Mutating an antibody Fv against peptidyl-tRNA hydrolase

The target is peptidyl-tRNA hydrolase from Staphylothermus marinus, an enzyme that frees tRNA from attached peptides.

Target sequence: MLRNTEYKQVIIVRTDIKMSKGKLAVQVAHAAVSAAFEAYKKKREWFLEWWATGQKKIVVKGGSERDLLKYAEMAKKKDLPVAIIRDAGLTELPPNTLTAVGIGPGPSRKIDEITGDLKLL

Starting antibody Fv: VH: EVQLVQSGAEVKKPGSSVKVSCKASGYTSPLTVMHWVRQAPGQGLEWIGEILVVVSYTKYNQKFKDRATLTVDKSTSTAYMELSSLRSEDTAVYYCARTDLDSPVLTLDVWGQGTLVTVSS VL: DIQMTQSPSSVSASVGDRVTITCKASQSVSLLLAWYQQKPGKSPKLLIYKGNNLYSGVPSRFSDSGSGTDFTLTISSLQPEDFATYFCQQYVSVPFTFGGGTKVEIK

Here is the predicted structure of the unmutated complex.
Amino acid sequence: MLRNTEYKQVIIVRTDIKMSKGKLAVQVAHAAVSAAFEAYKKKREWFLEWWATGQKKIVVKGGSERDLLKYAEMAKKKDLPVAIIRDAGLTELPPNTLTAVGIGPGPSRKIDEITGDLKLL
Amino acid sequence: EVQLVQSGAEVKKPGSSVKVSCKASGYTSPLTVMHWVRQAPGQGLEWIGEILVVVSYTKYNQKFKDRATLTVDKSTSTAYMELSSLRSEDTAVYYCARTDLDSPVLTLDVWGQGTLVTVSS
Amino acid sequence: DIQMTQSPSSVSASVGDRVTITCKASQSVSLLLAWYQQKPGKSPKLLIYKGNNLYSGVPSRFSDSGSGTDFTLTISSLQPEDFATYFCQQYVSVPFTFGGGTKVEIK
């Protein structure tokens, strides 16, 4: 079998609420780390390949909480690593606010079936 | 370079427990996974489990899940494998081996010298 | 669990011989297969990882071919220090599993 698969991680951010640049950056980081750890546990091959090839990440605009949860469910049905990030509420957001969803690392084509039409942040 | 030095040979009675240590010397990566593998006399190699040192996340071969416990003491750079309810078929050489997730190798590249555990009736 | 089947279980060979050892996985392991050498009384020593990548210090007479389920370790010209037991191992998923080993003996 030819080894020609590109691996990436996509972070979908909530866009119907206001977040400072710093808060948003931390939420993206949290999503990336949590989703990567899910891949380490459940999709070890994808994690190792992504880790070894530069850990490509893309951040995209997701919309509402309902929209982000829809993308997370689609990713779970495709057996992709998923992390749903809810802010602890220590600063500018209410407790338990959904801020981001991390998907992957996984095969780029498989992730694109979910997020391919979303706009880059 | 990393070297793994294990505790000495042990003779145990059936029903007892053994705790084997594995001390890392030299540079250790913060993303170290410590594995335990055993080899019965004249037999092949059998993976017992792993521990991701930084967060103490463990994964076990289901065969050993109820009897094996993997731990780490970060302050002494020492990993431990405890096997309880010993039987004669547990007689084997027990190895620790590491994976460095920051290395392109990503498998068991450094091995301890082995610890013979003999379980005699 | 992914089962790893090695053959032959042993081979008698002379210095200078070409030796081949096969490893078959019960399902695809992609390129995430490693080969280890073990001498009596010693721990295993990594030879080859992820396709045909030689681990540091391993002589070029060792090579691997294959992907997916079928892999072959080749020693192109056997040397006196190569008499040992060889194991394949998949590291695509836990539990990691090893082949049963192939003992390379002096003829």

The site is mostly helical. It combines the target's aromatic and aliphatic Phe37, Tyr40, Leu48 and Trp51 with its charged Lys41, Arg44, Glu45 and Glu49. Antibody residues are marked heavy or light, and numbering runs sequentially along each chain. All structures and binding effects here are computed, not measured.

What happens with light Ser30His, where the serine only grazes target Glu45?

Result: Computed binding is about level, and the starting antibody remains the working design. The histidine lies against target Glu45 and hydrogen-bonds to it, while light Lys50 meets target Arg3, but these additions bring no clear benefit.

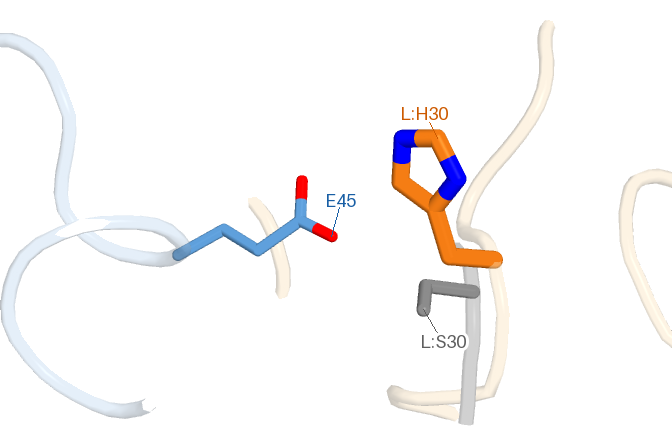
Light Ser30His beside target Glu45, with the old side chain in gray, the new one in orange and target residues in blue. Here and below, any dashes link polar atoms that lie close in one sampled model; the discussion ignores those that don't recur across predictions.

Heavy Tyr57 in CDR-H2 rests on target Phe37, Tyr40 and Lys41. How does heavy Tyr57Asp fare?

Result: Predicted binding is far weaker, so the tyrosine stays. No reliable bound structure emerges. A short, charged side chain is probably a poor substitute for a ring covering this aromatic patch.

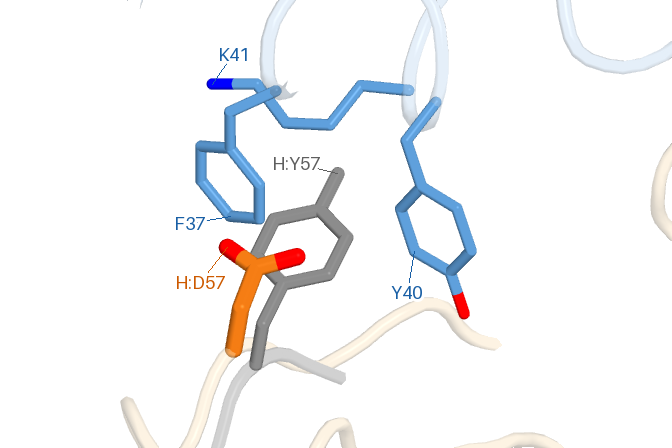
Heavy Tyr57Asp with target Phe37, Tyr40 and Lys41.

Light Lys50 in CDR-L2 forms a salt bridge with target Glu49. What does light Lys50Arg do?

Result: Computed binding goes up, and this becomes the working design. The salt bridge persists, so the contacts alone do not explain the gain. Arginine's broad guanidinium group may meet the carboxylate with better geometry.

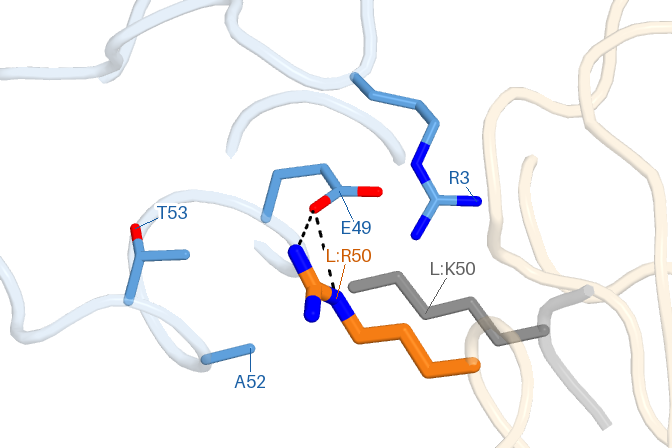
Light Lys50Arg with target Arg3, Glu49, Ala52 and Thr53.

Heavy Glu50 in CDR-H2 hydrogen-bonds to target Tyr40 and makes a salt bridge with target Arg44. What if heavy Glu50Asp shortens it?

Result: The prediction hardly moves, and glutamate is kept. Aspartate holds the salt bridge but loses the hydrogen bond. Elsewhere, light Ser30 engages target Arg3, and some packing on target Leu48 and Trp51 disappears. The charge pair seems to matter more than the hydrogen bond.

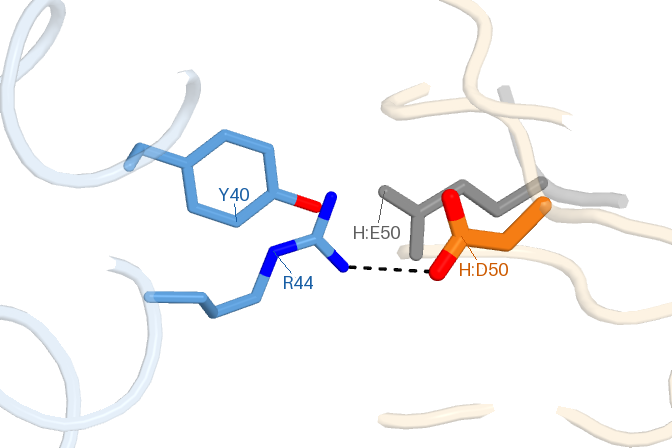
Heavy Glu50Asp with target Tyr40 and Arg44.

What about heavy Glu50Gln, which keeps the length of this partner of target Tyr40 and Arg44 but removes its charge?

Result: The design comes out far behind in the prediction and is dropped. It cannot be placed on the target with confidence. Since aspartate is tolerated, the likely requirement is a negative charge facing target Arg44.

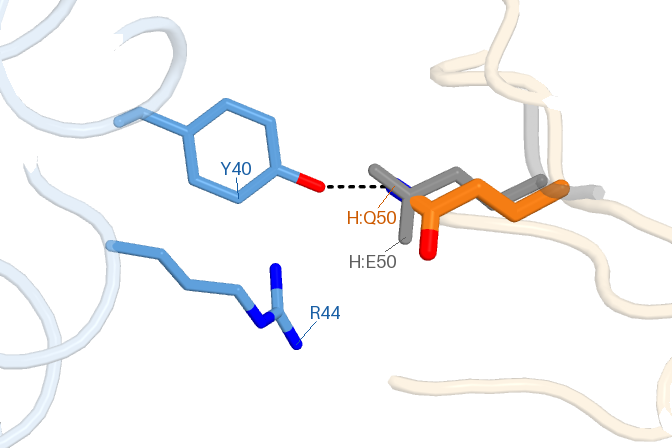
Heavy Glu50Gln with target Tyr40 and Arg44.

Heavy Val33 in CDR-H1 just brushes target Tyr40. What comes of adding a carbon through heavy Val33Ile?

Result: The predicted effect is roughly neutral, leaving the working design unchanged. Isoleucine settles against target Tyr40, and heavy Lys59 engages target Tyr40 and Lys41. However, heavy Leu106 leaves target Trp51 and light Leu32 leaves target Leu48, so gains and losses may cancel.

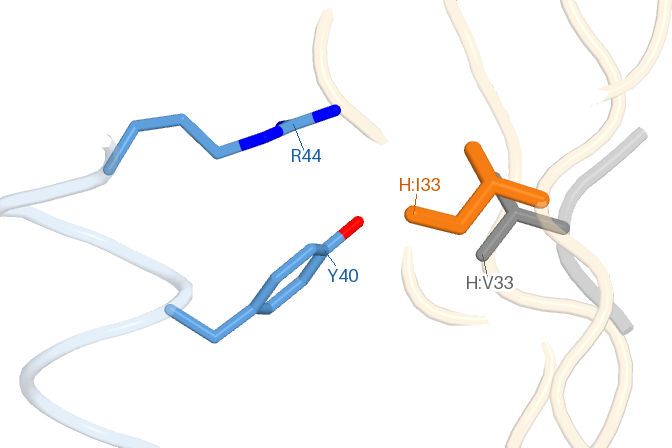
Heavy Val33Ile with target Tyr40 and Arg44.

Light Arg50 pairs with target Glu49. How does light Arg50Val compare?

Result: Computed binding goes down sharply, and arginine stays. There is no trustworthy structure to inspect, but valine cannot form the salt bridge that lysine and arginine both make, which probably explains the drop.

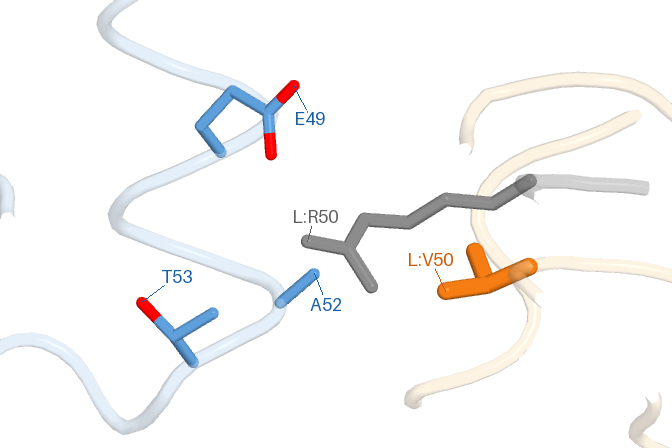
Light Arg50Val with target Glu49, Ala52 and Thr53.

What does light Ser30Gly/Arg50Lys/Phe96Leu do? Beforehand, the serine skims target Glu45 and Glu49, the arginine pairs with target Glu49, and the phenylalanine lightly touches target Arg44.

Result: Predicted binding is much the same, and none of these mutations is adopted. Glycine still skims target Glu45, lysine keeps the salt bridge, and leucine presses on target Arg44. Heavy Lys59 gains contacts as packing on target Leu48 and Trp51 thins. These changes may together offset the return to lysine.

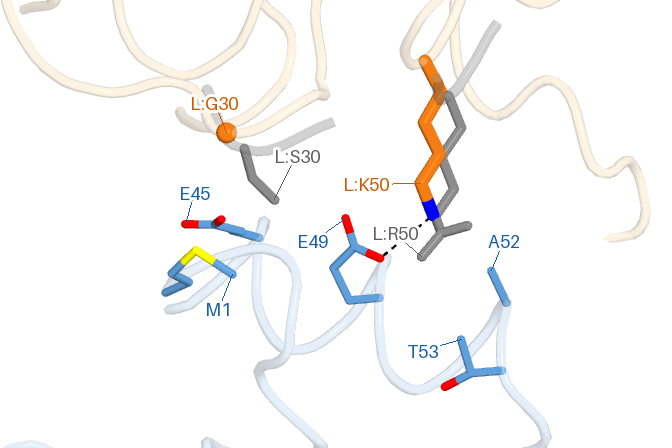
Light Ser30Gly/Arg50Lys with target Met1, Glu45, Glu49, Ala52 and Thr53.

Heavy Leu101 in CDR-H3 hydrogen-bonds through its backbone to target Trp51. What follows from heavy Leu101Val?

Result: The mutation is expected to hurt, so leucine remains. Valine keeps that bond and contacts target Phe47 and Trp51. Heavy Lys59 gains hydrogen bonds to the target backbone but approaches the like-charged target Arg44. The contacts offer no clear explanation, though a shorter, beta-branched residue may suit the loop less well.

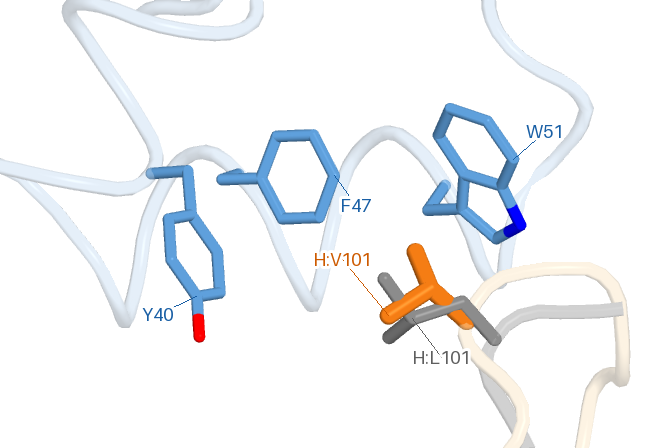
Heavy Leu101Val with target Tyr40, Phe47 and Trp51.

How does heavy Val33Ile combine with light Leu31Ser/Arg50Lys? The valine grazes target Tyr40, the leucine leans on target Arg3, and the arginine bridges to target Glu49.

Result: Predicted binding is weaker, and the design is set aside. Isoleucine meets target Tyr40, with the same surrounding shifts as when it is tried alone. Lysine keeps the bridge, while serine loses target Arg3 and only brushes target Glu49. Giving up arginine plausibly contributes, but its share cannot be separated from the serine's.

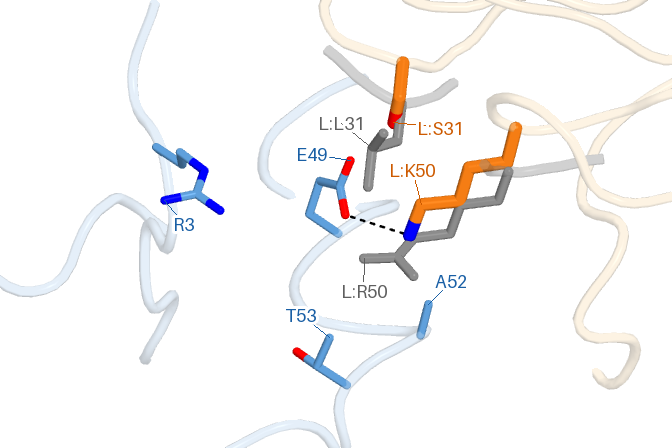
Light Leu31Ser/Arg50Lys with target Arg3, Glu49, Ala52 and Thr53.

What about heavy Pro30Thr/Val33Ile with light Val92Ala? The proline has no lasting target contact, heavy Val33 grazes target Tyr40, and light Val92 in CDR-L3 sits against target Glu45.

Result: This design comes out ahead in the prediction, and all three mutations join the working design. Threonine makes no stable contact, isoleucine rests on target Tyr40, and alanine stays against target Glu45 while adding a backbone-to-backbone hydrogen bond with it. Heavy Lys59 bonds to the backbone of target Tyr40 and Lys41. The smaller alanine may let the main chains approach, although no single mutation can be credited.

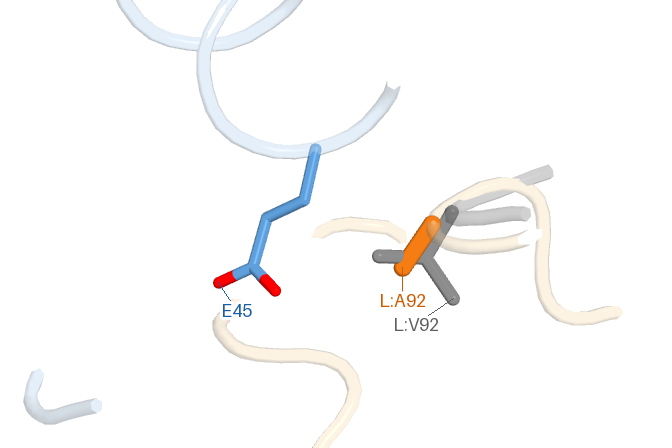
Light Val92Ala with target Glu45.

With light Ala92 touching target Glu45 and bonded to its backbone, what is the effect of light Ala92Trp?

Result: The predicted effect is strongly negative, and alanine is retained. No dependable binding arrangement is found. The bulky indole probably does not fit where the backbones come so close.

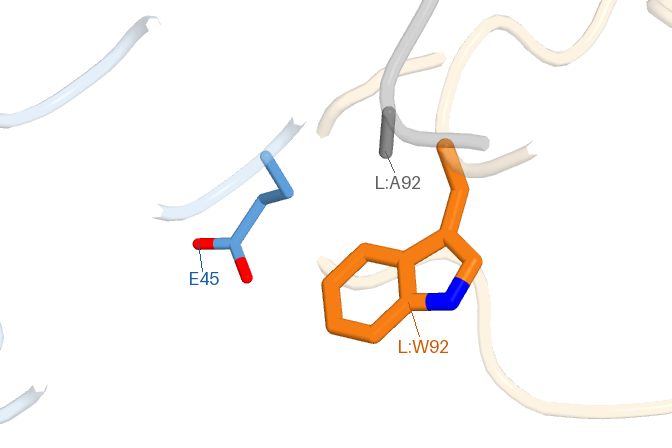
Light Ala92Trp with target Glu45.

Heavy Asp102 in CDR-H3 has no consistent contact with the target. What happens with heavy Asp102Leu?

Result: Computed binding goes up slightly, and the mutation is carried forward. Leucine has no consistent target contact either, so the cause is unclear. An indirect effect on loop shape or charge is possible.

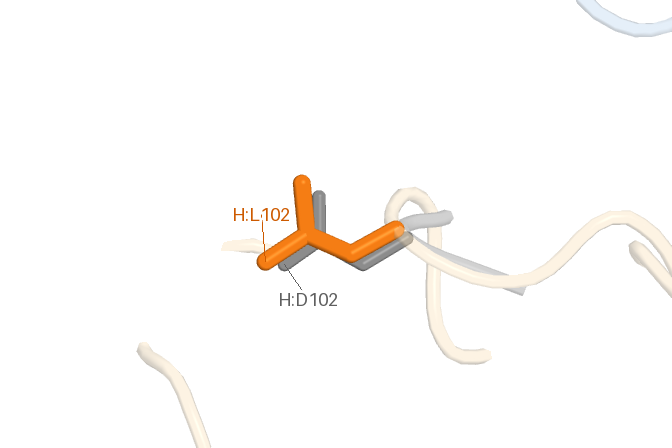
Heavy Asp102Leu, with no target residue near enough to draw.

How does heavy Glu50Asp fare alongside light Ser28Leu/Ala92His? The glutamate engages target Tyr40 and Arg44, the serine skims target Glu45, and the alanine touches that same residue and bonds to its backbone.

Result: The design falls behind in the prediction and is not kept. Aspartate retains only the salt bridge, leucine reaches target Leu2, and histidine touches target Glu45 without the backbone bond. The light chain gains contacts with target Arg3 and Glu49, while heavy Lys59 loses contacts with target Tyr40 and Lys41. As aspartate alone is about neutral, the larger histidine is a plausible but unproven cause.

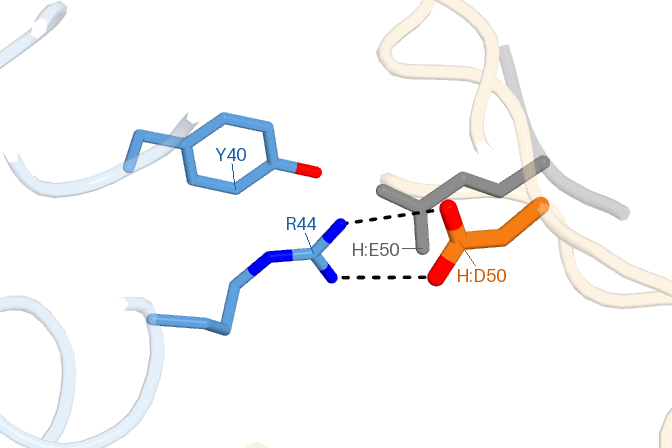
Heavy Glu50Asp with target Tyr40 and Arg44.

The best design overall carries heavy Pro30Thr/Val33Ile/Asp102Leu and light Lys50Arg/Val92Ala. Its predicted binding is far stronger than that of the starting antibody, with moderate confidence in the modelled interface.

Final sequence: VH: EVQLVQSGAEVKKPGSSVKVSCKASGYTSTLTIMHWVRQAPGQGLEWIGEILVVVSYTKYNQKFKDRATLTVDKSTSTAYMELSSLRSEDTAVYYCARTDLLSPVLTLDVWGQGTLVTVSS VL: DIQMTQSPSSVSASVGDRVTITCKASQSVSLLLAWYQQKPGKSPKLLIYRGNNLYSGVPSRFSDSGSGTDFTLTISSLQPEDFATYFCQQYASVPFTFGGGTKVEIK

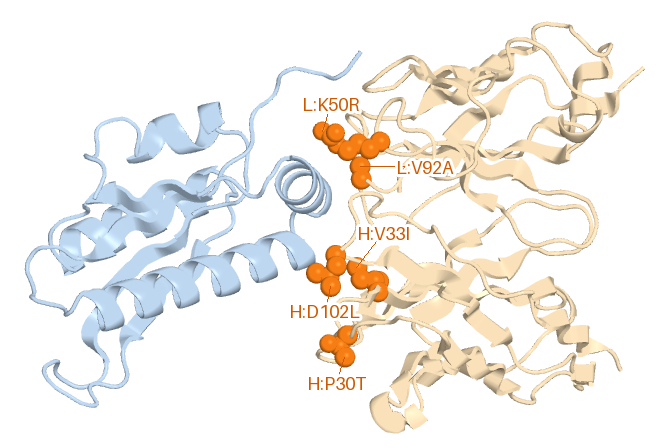
The whole final complex, with the target in pale blue, the antibody in pale orange and the mutated side chains as orange spheres.

What does this target want from a binder? The predictions favor two charge pairs: an acid at heavy 50 facing target Arg44, and a base, preferably arginine, at light 50 facing target Glu49. They also favor hydrophobic cover, with heavy Tyr57 and its aliphatic neighbors over target Phe37 and Tyr40, and heavy Leu101 beside target Trp51. A small residue at light 92 appears to suit the close approach to target Glu45. They argue against neutralizing either charge pair, replacing heavy Tyr57 with an acid, shortening heavy Leu101 or adding bulk at light 92.